Nanobody variants against a ChrR-like cupin domain

Target, a ChrR-like cupin domain-containing protein from Bacillales: MKQQHFISKIGDRQWKKGVFHNSEYQPLWKERTEKSRTEAFIVKLNPGGFIPVHNHPGREYAYVLEGRMLAGGEPMEQGDFLTAGPGELHDIRTDTGVIFFIVIEEPIEIVEDSDD

Starting nanobody: DVQLVESGGGLVQPGGSLRLSCAASGFTSSTNATGWFRQAPGKEREFIGAIFLHQGIIYYAISERGRFTISRDNSKNTLYLQMNSLRPEDTAVYYCAASERNDLKIIRPENMDYWGQGTLVTVSS

Here is the predicted structure of the unmutated complex.
């Protein structure tokens, strides 16, 4: 049987600390089937925030809601869209901060040592 | 009362493959990462990779990218390390570990809170 649609209201969400430097996230939705791990969330990187070089075992779809970032060294601003899939590596950096909406089909894999 | 028990080590020829298991119990909501380290004779303990339990993010040491794969059972009680294209320099005691840290500093052995007893892998012709 199919579920009803799902709505995540902003007043019901709180920022959670992320794994990455100066990062926070808000879960929006997570697929519940055995064959899908699709998740949607909002990511905030505060000024100086950084996601090390990573791989995308499933495709990701990201849309900048506010601020700006560099994805693999390429600038993105509010309204810009990014998609990346298996083998398409990049890092994410922001000097002034960024908030983006993202859907991932699988969790990302970090492939760069953060201590260096 | 976190307990980690490694298994699956043994003797394997160069170019071969081996899958290690880590049976875990006693994780709490404050257990944030679990992963693999190894220690070769005469060397310090070395990070291989880890999974962040709440976000599912996998973190691999750059030197092991492409040969080793970390995965976890859906029941979340067993961590795996699949090792391919093994070389004699991969000979080491392999350790499962877990941490309450929720950041990328879990690559340092001193930031792990719990350790297994280790399982020996020998790669030799």
């Amino acid at each position: 049987m199919k579920q009803q649609h799902f709505i995540s209201k902003i007043g019901d969400r709180q920022w959670k600390k992320g794994v990455f430097h100066n990062s926070e996230y808000q879960p929006l939705w997570k697929e519940r089937t055995e064959k899908s791990r699709t998740e949607a969330f909002i990511v905030k990187l505060n000024p100086g925030g950084f996601i090390p070089v990573h791989n995308h075992p499933g495709r990701e779809y990201a849309y900048v809601l506010e601020g700006r970032m560099l994805a693999g060294g390429e600038p993105m601003e509010q309204g810009d869209f990014l998609t990346a899939g298996p083998g398409e590596l990049h890092d994410i950096r922001t000097d002034t901060g960024v908030i983006f909406f993202i859907v991932i089909e699988e969790p990302i894999e970090i492939v760069e040592d953060s201590d260096d | 009362d976190v307990q980690l028990v490694e298994s699956g080590g043994g003797l394997v020829q160069p170019g071969g493959s081996l899958r290690l298991s880590c049976a875990a119990s006693g994780f709490t909501s404050s257990t944030n990462a679990t992963g693999w380290f190894r220690q070769a004779p005469g060397k310090e303990r070395e990070f291989i990779g880890a999974i962040f339990l709440h976000q599912g993010i996998i973190y691999y040491a750059i030197s092991e990218r492409g040969r080793f794969t970390i995965s976890r059972d859906n029941s979340k009680n067993t961590l795996y390390l699949q090792m391919n294209s093994l070389r004699p320099e991969d000979t080491a005691v392999y350790y499962c570990a877990a941490s309450e840290r929720n950041d990328l500093k879990i690559i340092r052995p001193e930031n792990m809170d719990y350790w297994g007893q280790g399982t020996l892998v020998t790669v030799s012709s």

The site combines a target strand, I108 to V111, with a loop carrying V19 and F20. Binder I58 and Y60 pair with the strand through backbone hydrogen bonds, while F52, Q55 and I57 of CDR2 and L104 of CDR3 meet the loop. Numbering is sequential along each chain and follows no antibody scheme. All structures and outcomes here are computed, and none has been tested experimentally.

The predicted affinity of the D113N mutant, set against the starting design, comes out about even. This CDR3 position has no stable contact with the target as either acid or amide, which may be why its charge matters little. The starting design remains the incumbent, the best so far and the base for the next mutant.

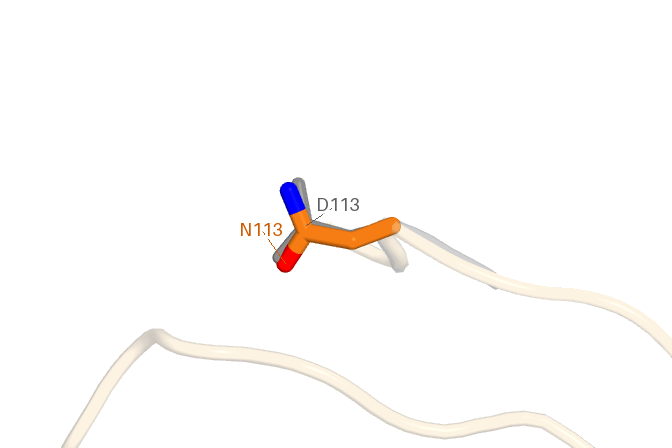
Binder D113N, with the old binder overlaid on the new pose, old side chain gray and new orange; target residues, blue in close-ups, are too distant to appear. In every panel, a dashed line is a polar contact in that particular model; the text follows the consensus of the predictions, so the two can differ.

I57V versus the incumbent is a tie in predicted binding. Valine is one carbon shorter but touches the same target residues from CDR2: F20, I108 and I110. A smaller branched hydrophobe apparently suffices. I57 stays.

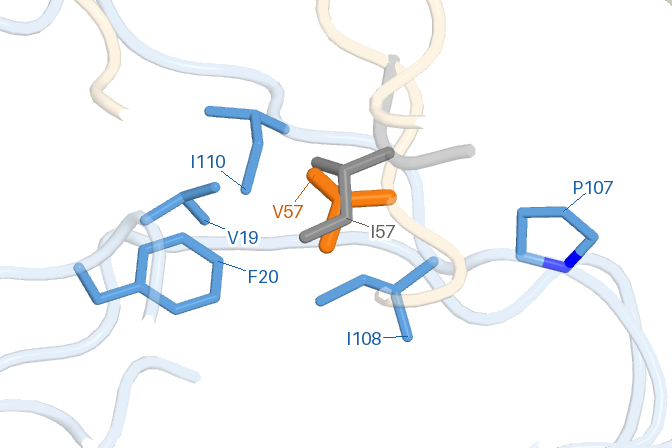
I57V beside target V19, F20, I108 and I110.

The model suggests that I57Q greatly loosens binding. The mutant cannot be placed reliably on the target, so its contacts are unknown. A polar amide is presumably a poor substitute for isoleucine against hydrophobic target F20, I108 and I110.

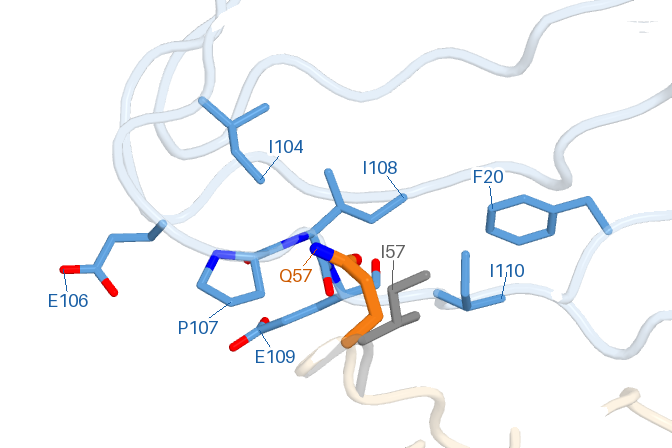
I57Q overlaid on the earlier pose, with target F20, I104, I108 and I110.

I107N is annotated as affinity-enhancing in the prediction. In CDR3, isoleucine rests against target D115, whereas asparagine hydrogen-bonds to target E112. A polar donor probably suits this acidic stretch better than a hydrocarbon does. This mutant becomes the incumbent.

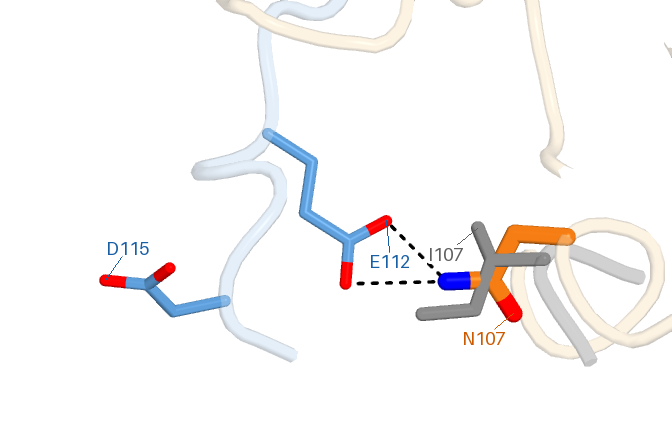
Binder I107N with target E112 and D115.

For predicted binding, Q55W makes little difference. The CDR2 glutamine hydrogen-bonds to the backbone of target V19 and touches Y25. Tryptophan gives up that bond and spreads over target G18, F20, Y25, F41 and V43. The cost of fitting a rigid ring may offset the wider contact.

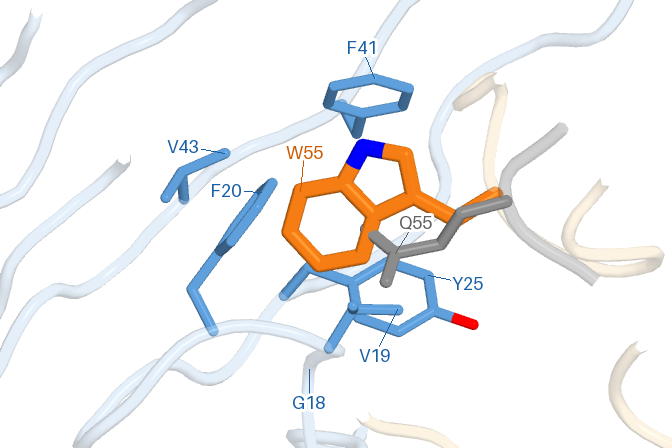
Q55W among target G18, V19, F20, Y25, F41 and V43.

Set against the incumbent, Q55M comes out ahead in computed affinity. Methionine also forfeits the hydrogen bond, and lies along target G18, V19 and Y25. Its flexible, nonpolar chain may fit more easily than tryptophan. Binder G56 gains a backbone bond to target I108, but it does so with Q55W too, so that alone cannot explain the gain. M55 is carried forward.

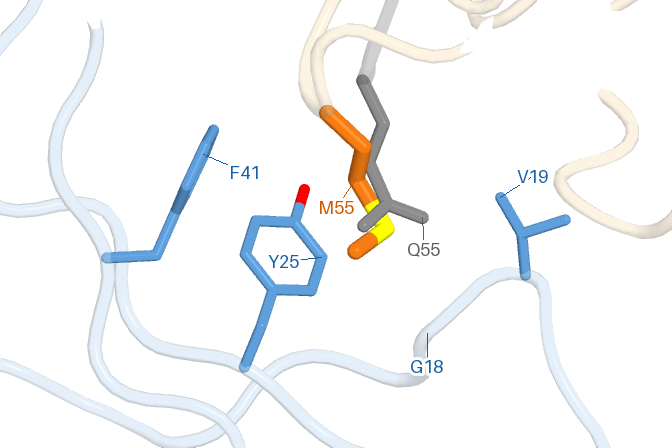
Q55M with target G18, V19, Y25 and F41.

D103A against the incumbent is a predicted tie. Aspartate and alanine both only graze target V19 from CDR3, suggesting that the carboxylate contributes little. D103 stays.

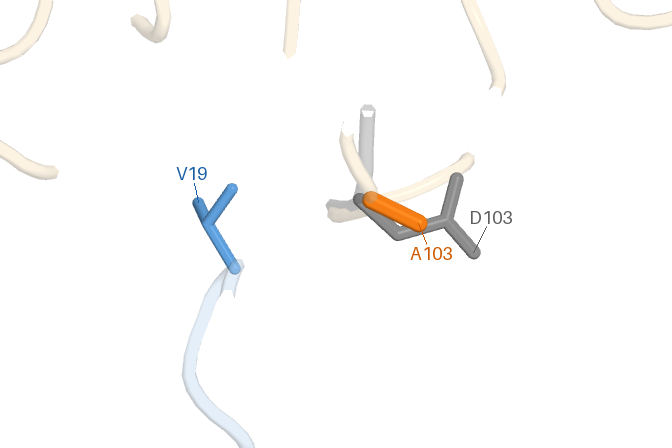
D103A near target V19.

The modeled complex suggests that L53Y leaves binding essentially unchanged. This CDR2 residue hydrogen-bonds to target K30 through its backbone, which works with either side chain. Neighboring H54 and M55 pick up contacts with the target's aromatic rings, to no evident benefit.

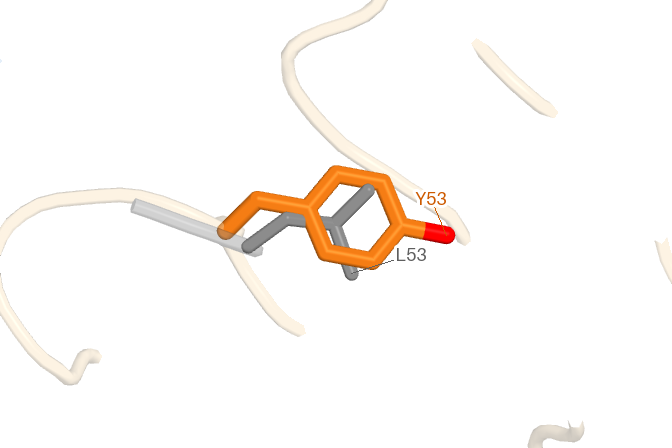
L53Y, with no target residue near enough to draw.

The computed annotation for H54K is affinity-reducing. In CDR2, histidine brushes target Y25 and F41, and lysine brushes Y25 and E39. Among other shifts, binder G56 loses its backbone bond to target I108 and binder Y59 loses contact with target E112. The penalty may come from this disturbance along the strand.

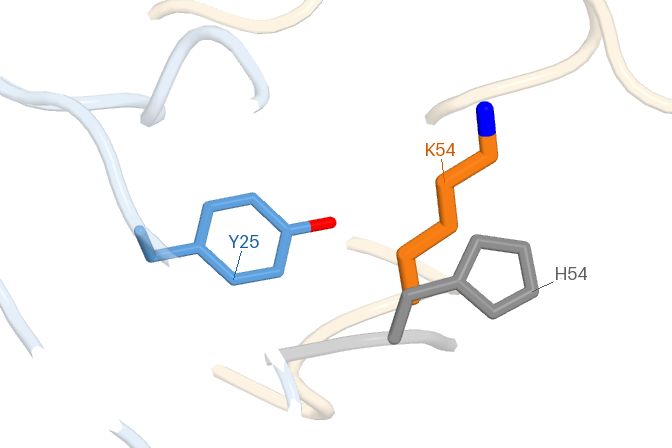
H54K near target Y25.

For modeled binding, G56P is beneficial. Glycine offers only its backbone bond to target I108. Proline keeps that bond and sets its ring against target E39, F41, I104 and P107. It likely fills a largely nonpolar space and may also stiffen CDR2. P56 joins M55 and N107 in the incumbent.

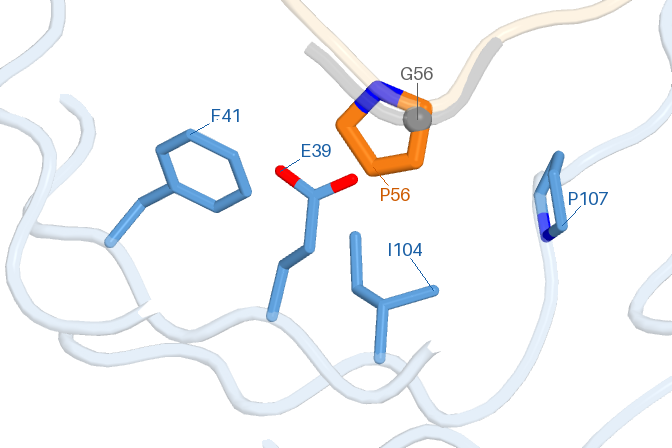
G56P with target E39, F41, I104 and P107.

The predicted affinity of binder L104V falls behind the incumbent's. Leucine reaches from CDR3 to target V19, F20 and P52, while valine only skims the first two. Both are hydrophobic, so the loss probably reflects shorter reach.

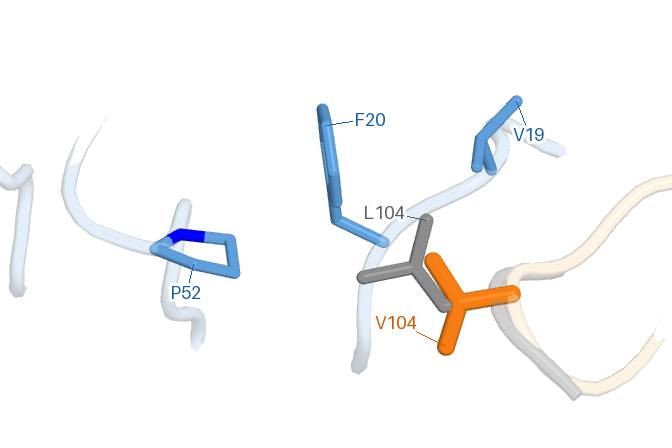
Binder L104V with target V19, F20 and P52.

In D103W versus the incumbent, the predicted advantage goes to the incumbent. Where aspartate hardly meets target V19, tryptophan forms a backbone bond with it and contacts target V19, F20, P52, I110, D113 and S114. These added contacts do not explain the loss, a reminder that more contact need not mean a better design.

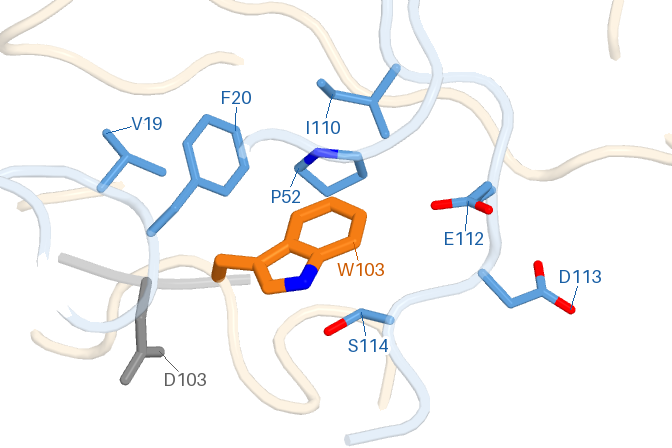
D103W among target V19, F20, P52, I110, D113 and S114.

The modeled complex suggests that N102H has little effect on binding. Histidine preserves the CDR3 asparagine's hydrogen bond to the backbone of target K17 and adds contact with G18, V19 and Y25. The shared bond may matter more than the extra surface. N102 stays.

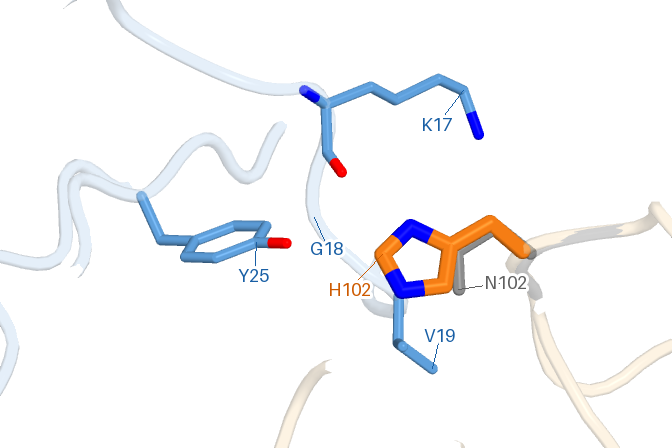
N102H with target K17, G18, V19 and Y25.

I57Q, now made alongside M55, P56 and N107, is predicted to be affinity-reducing. Glutamine still meets target F20 and I108 but lacks isoleucine's contacts with V19 and I110. As on the starting design, the patch appears to prefer a nonpolar partner.

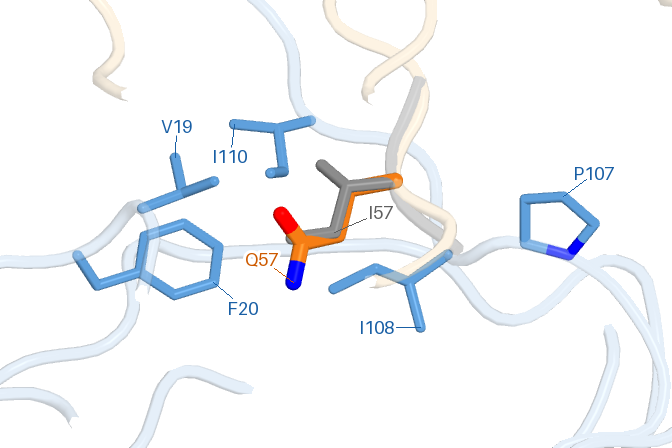
I57Q with target V19, F20, P107, I108 and I110.

For expected binding, D103E is inconsequential. The longer acid, like aspartate, makes only glancing contact with target V19. Together with the alanine mutant, this suggests tolerance for modest changes in size or charge, though not for tryptophan's bulk.

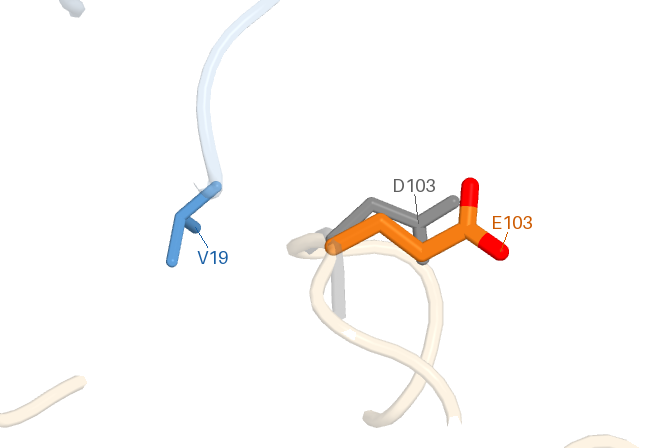
D103E near target V19.

The computed affinity of Y59N comes out behind the incumbent's. The CDR2 tyrosine lies across target I110 and E112, while asparagine reaches only I110. In the adjoining framework, Y60 loses its backbone bonds to target I110 and E112, and I62 loses contact with target V111. The ring plausibly helps hold the paired strands together.

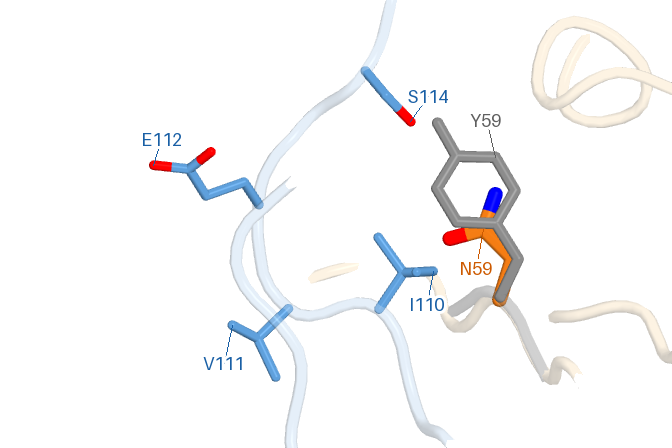
Y59N with target I110, V111, E112 and S114.

The best design overall is Q55M/G56P/I107N, which is predicted to bind far better than the start and has a confidently modeled interface.

Its sequence: DVQLVESGGGLVQPGGSLRLSCAASGFTSSTNATGWFRQAPGKEREFIGAIFLHMPIIYYAISERGRFTISRDNSKNTLYLQMNSLRPEDTAVYYCAASERNDLKINRPENMDYWGQGTLVTVSS

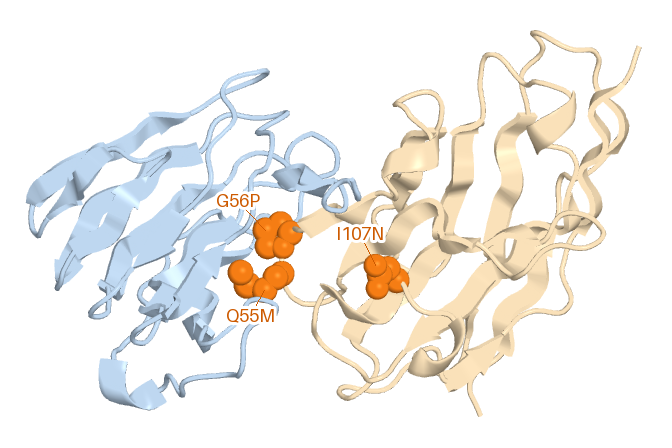
The final complex, target pale blue and binder pale orange, with side chains that differ from the start as orange spheres.

The predictions favor a binder that pairs its backbone, at positions 56, 58 and 60, with target I108, I110 and E112, and flanks that pairing with well-fitted nonpolar side chains. In CDR2 this means methionine at 55 against target Y25 and F41, proline at 56 against target F41, I104 and P107, isoleucine or valine at 57 against target F20, I108 and I110, and tyrosine at 59 over target I110 and E112. In CDR3 they favor leucine at 104 to reach target V19, F20 and P52, and asparagine at 107 to hydrogen-bond with target E112.

Binder positions 53, 102 and 103 accept some replacements without predicted gain. The predictions argue against polar amides at 57 or 59, shortening 104 to valine, lysine at 54 and tryptophan at 103.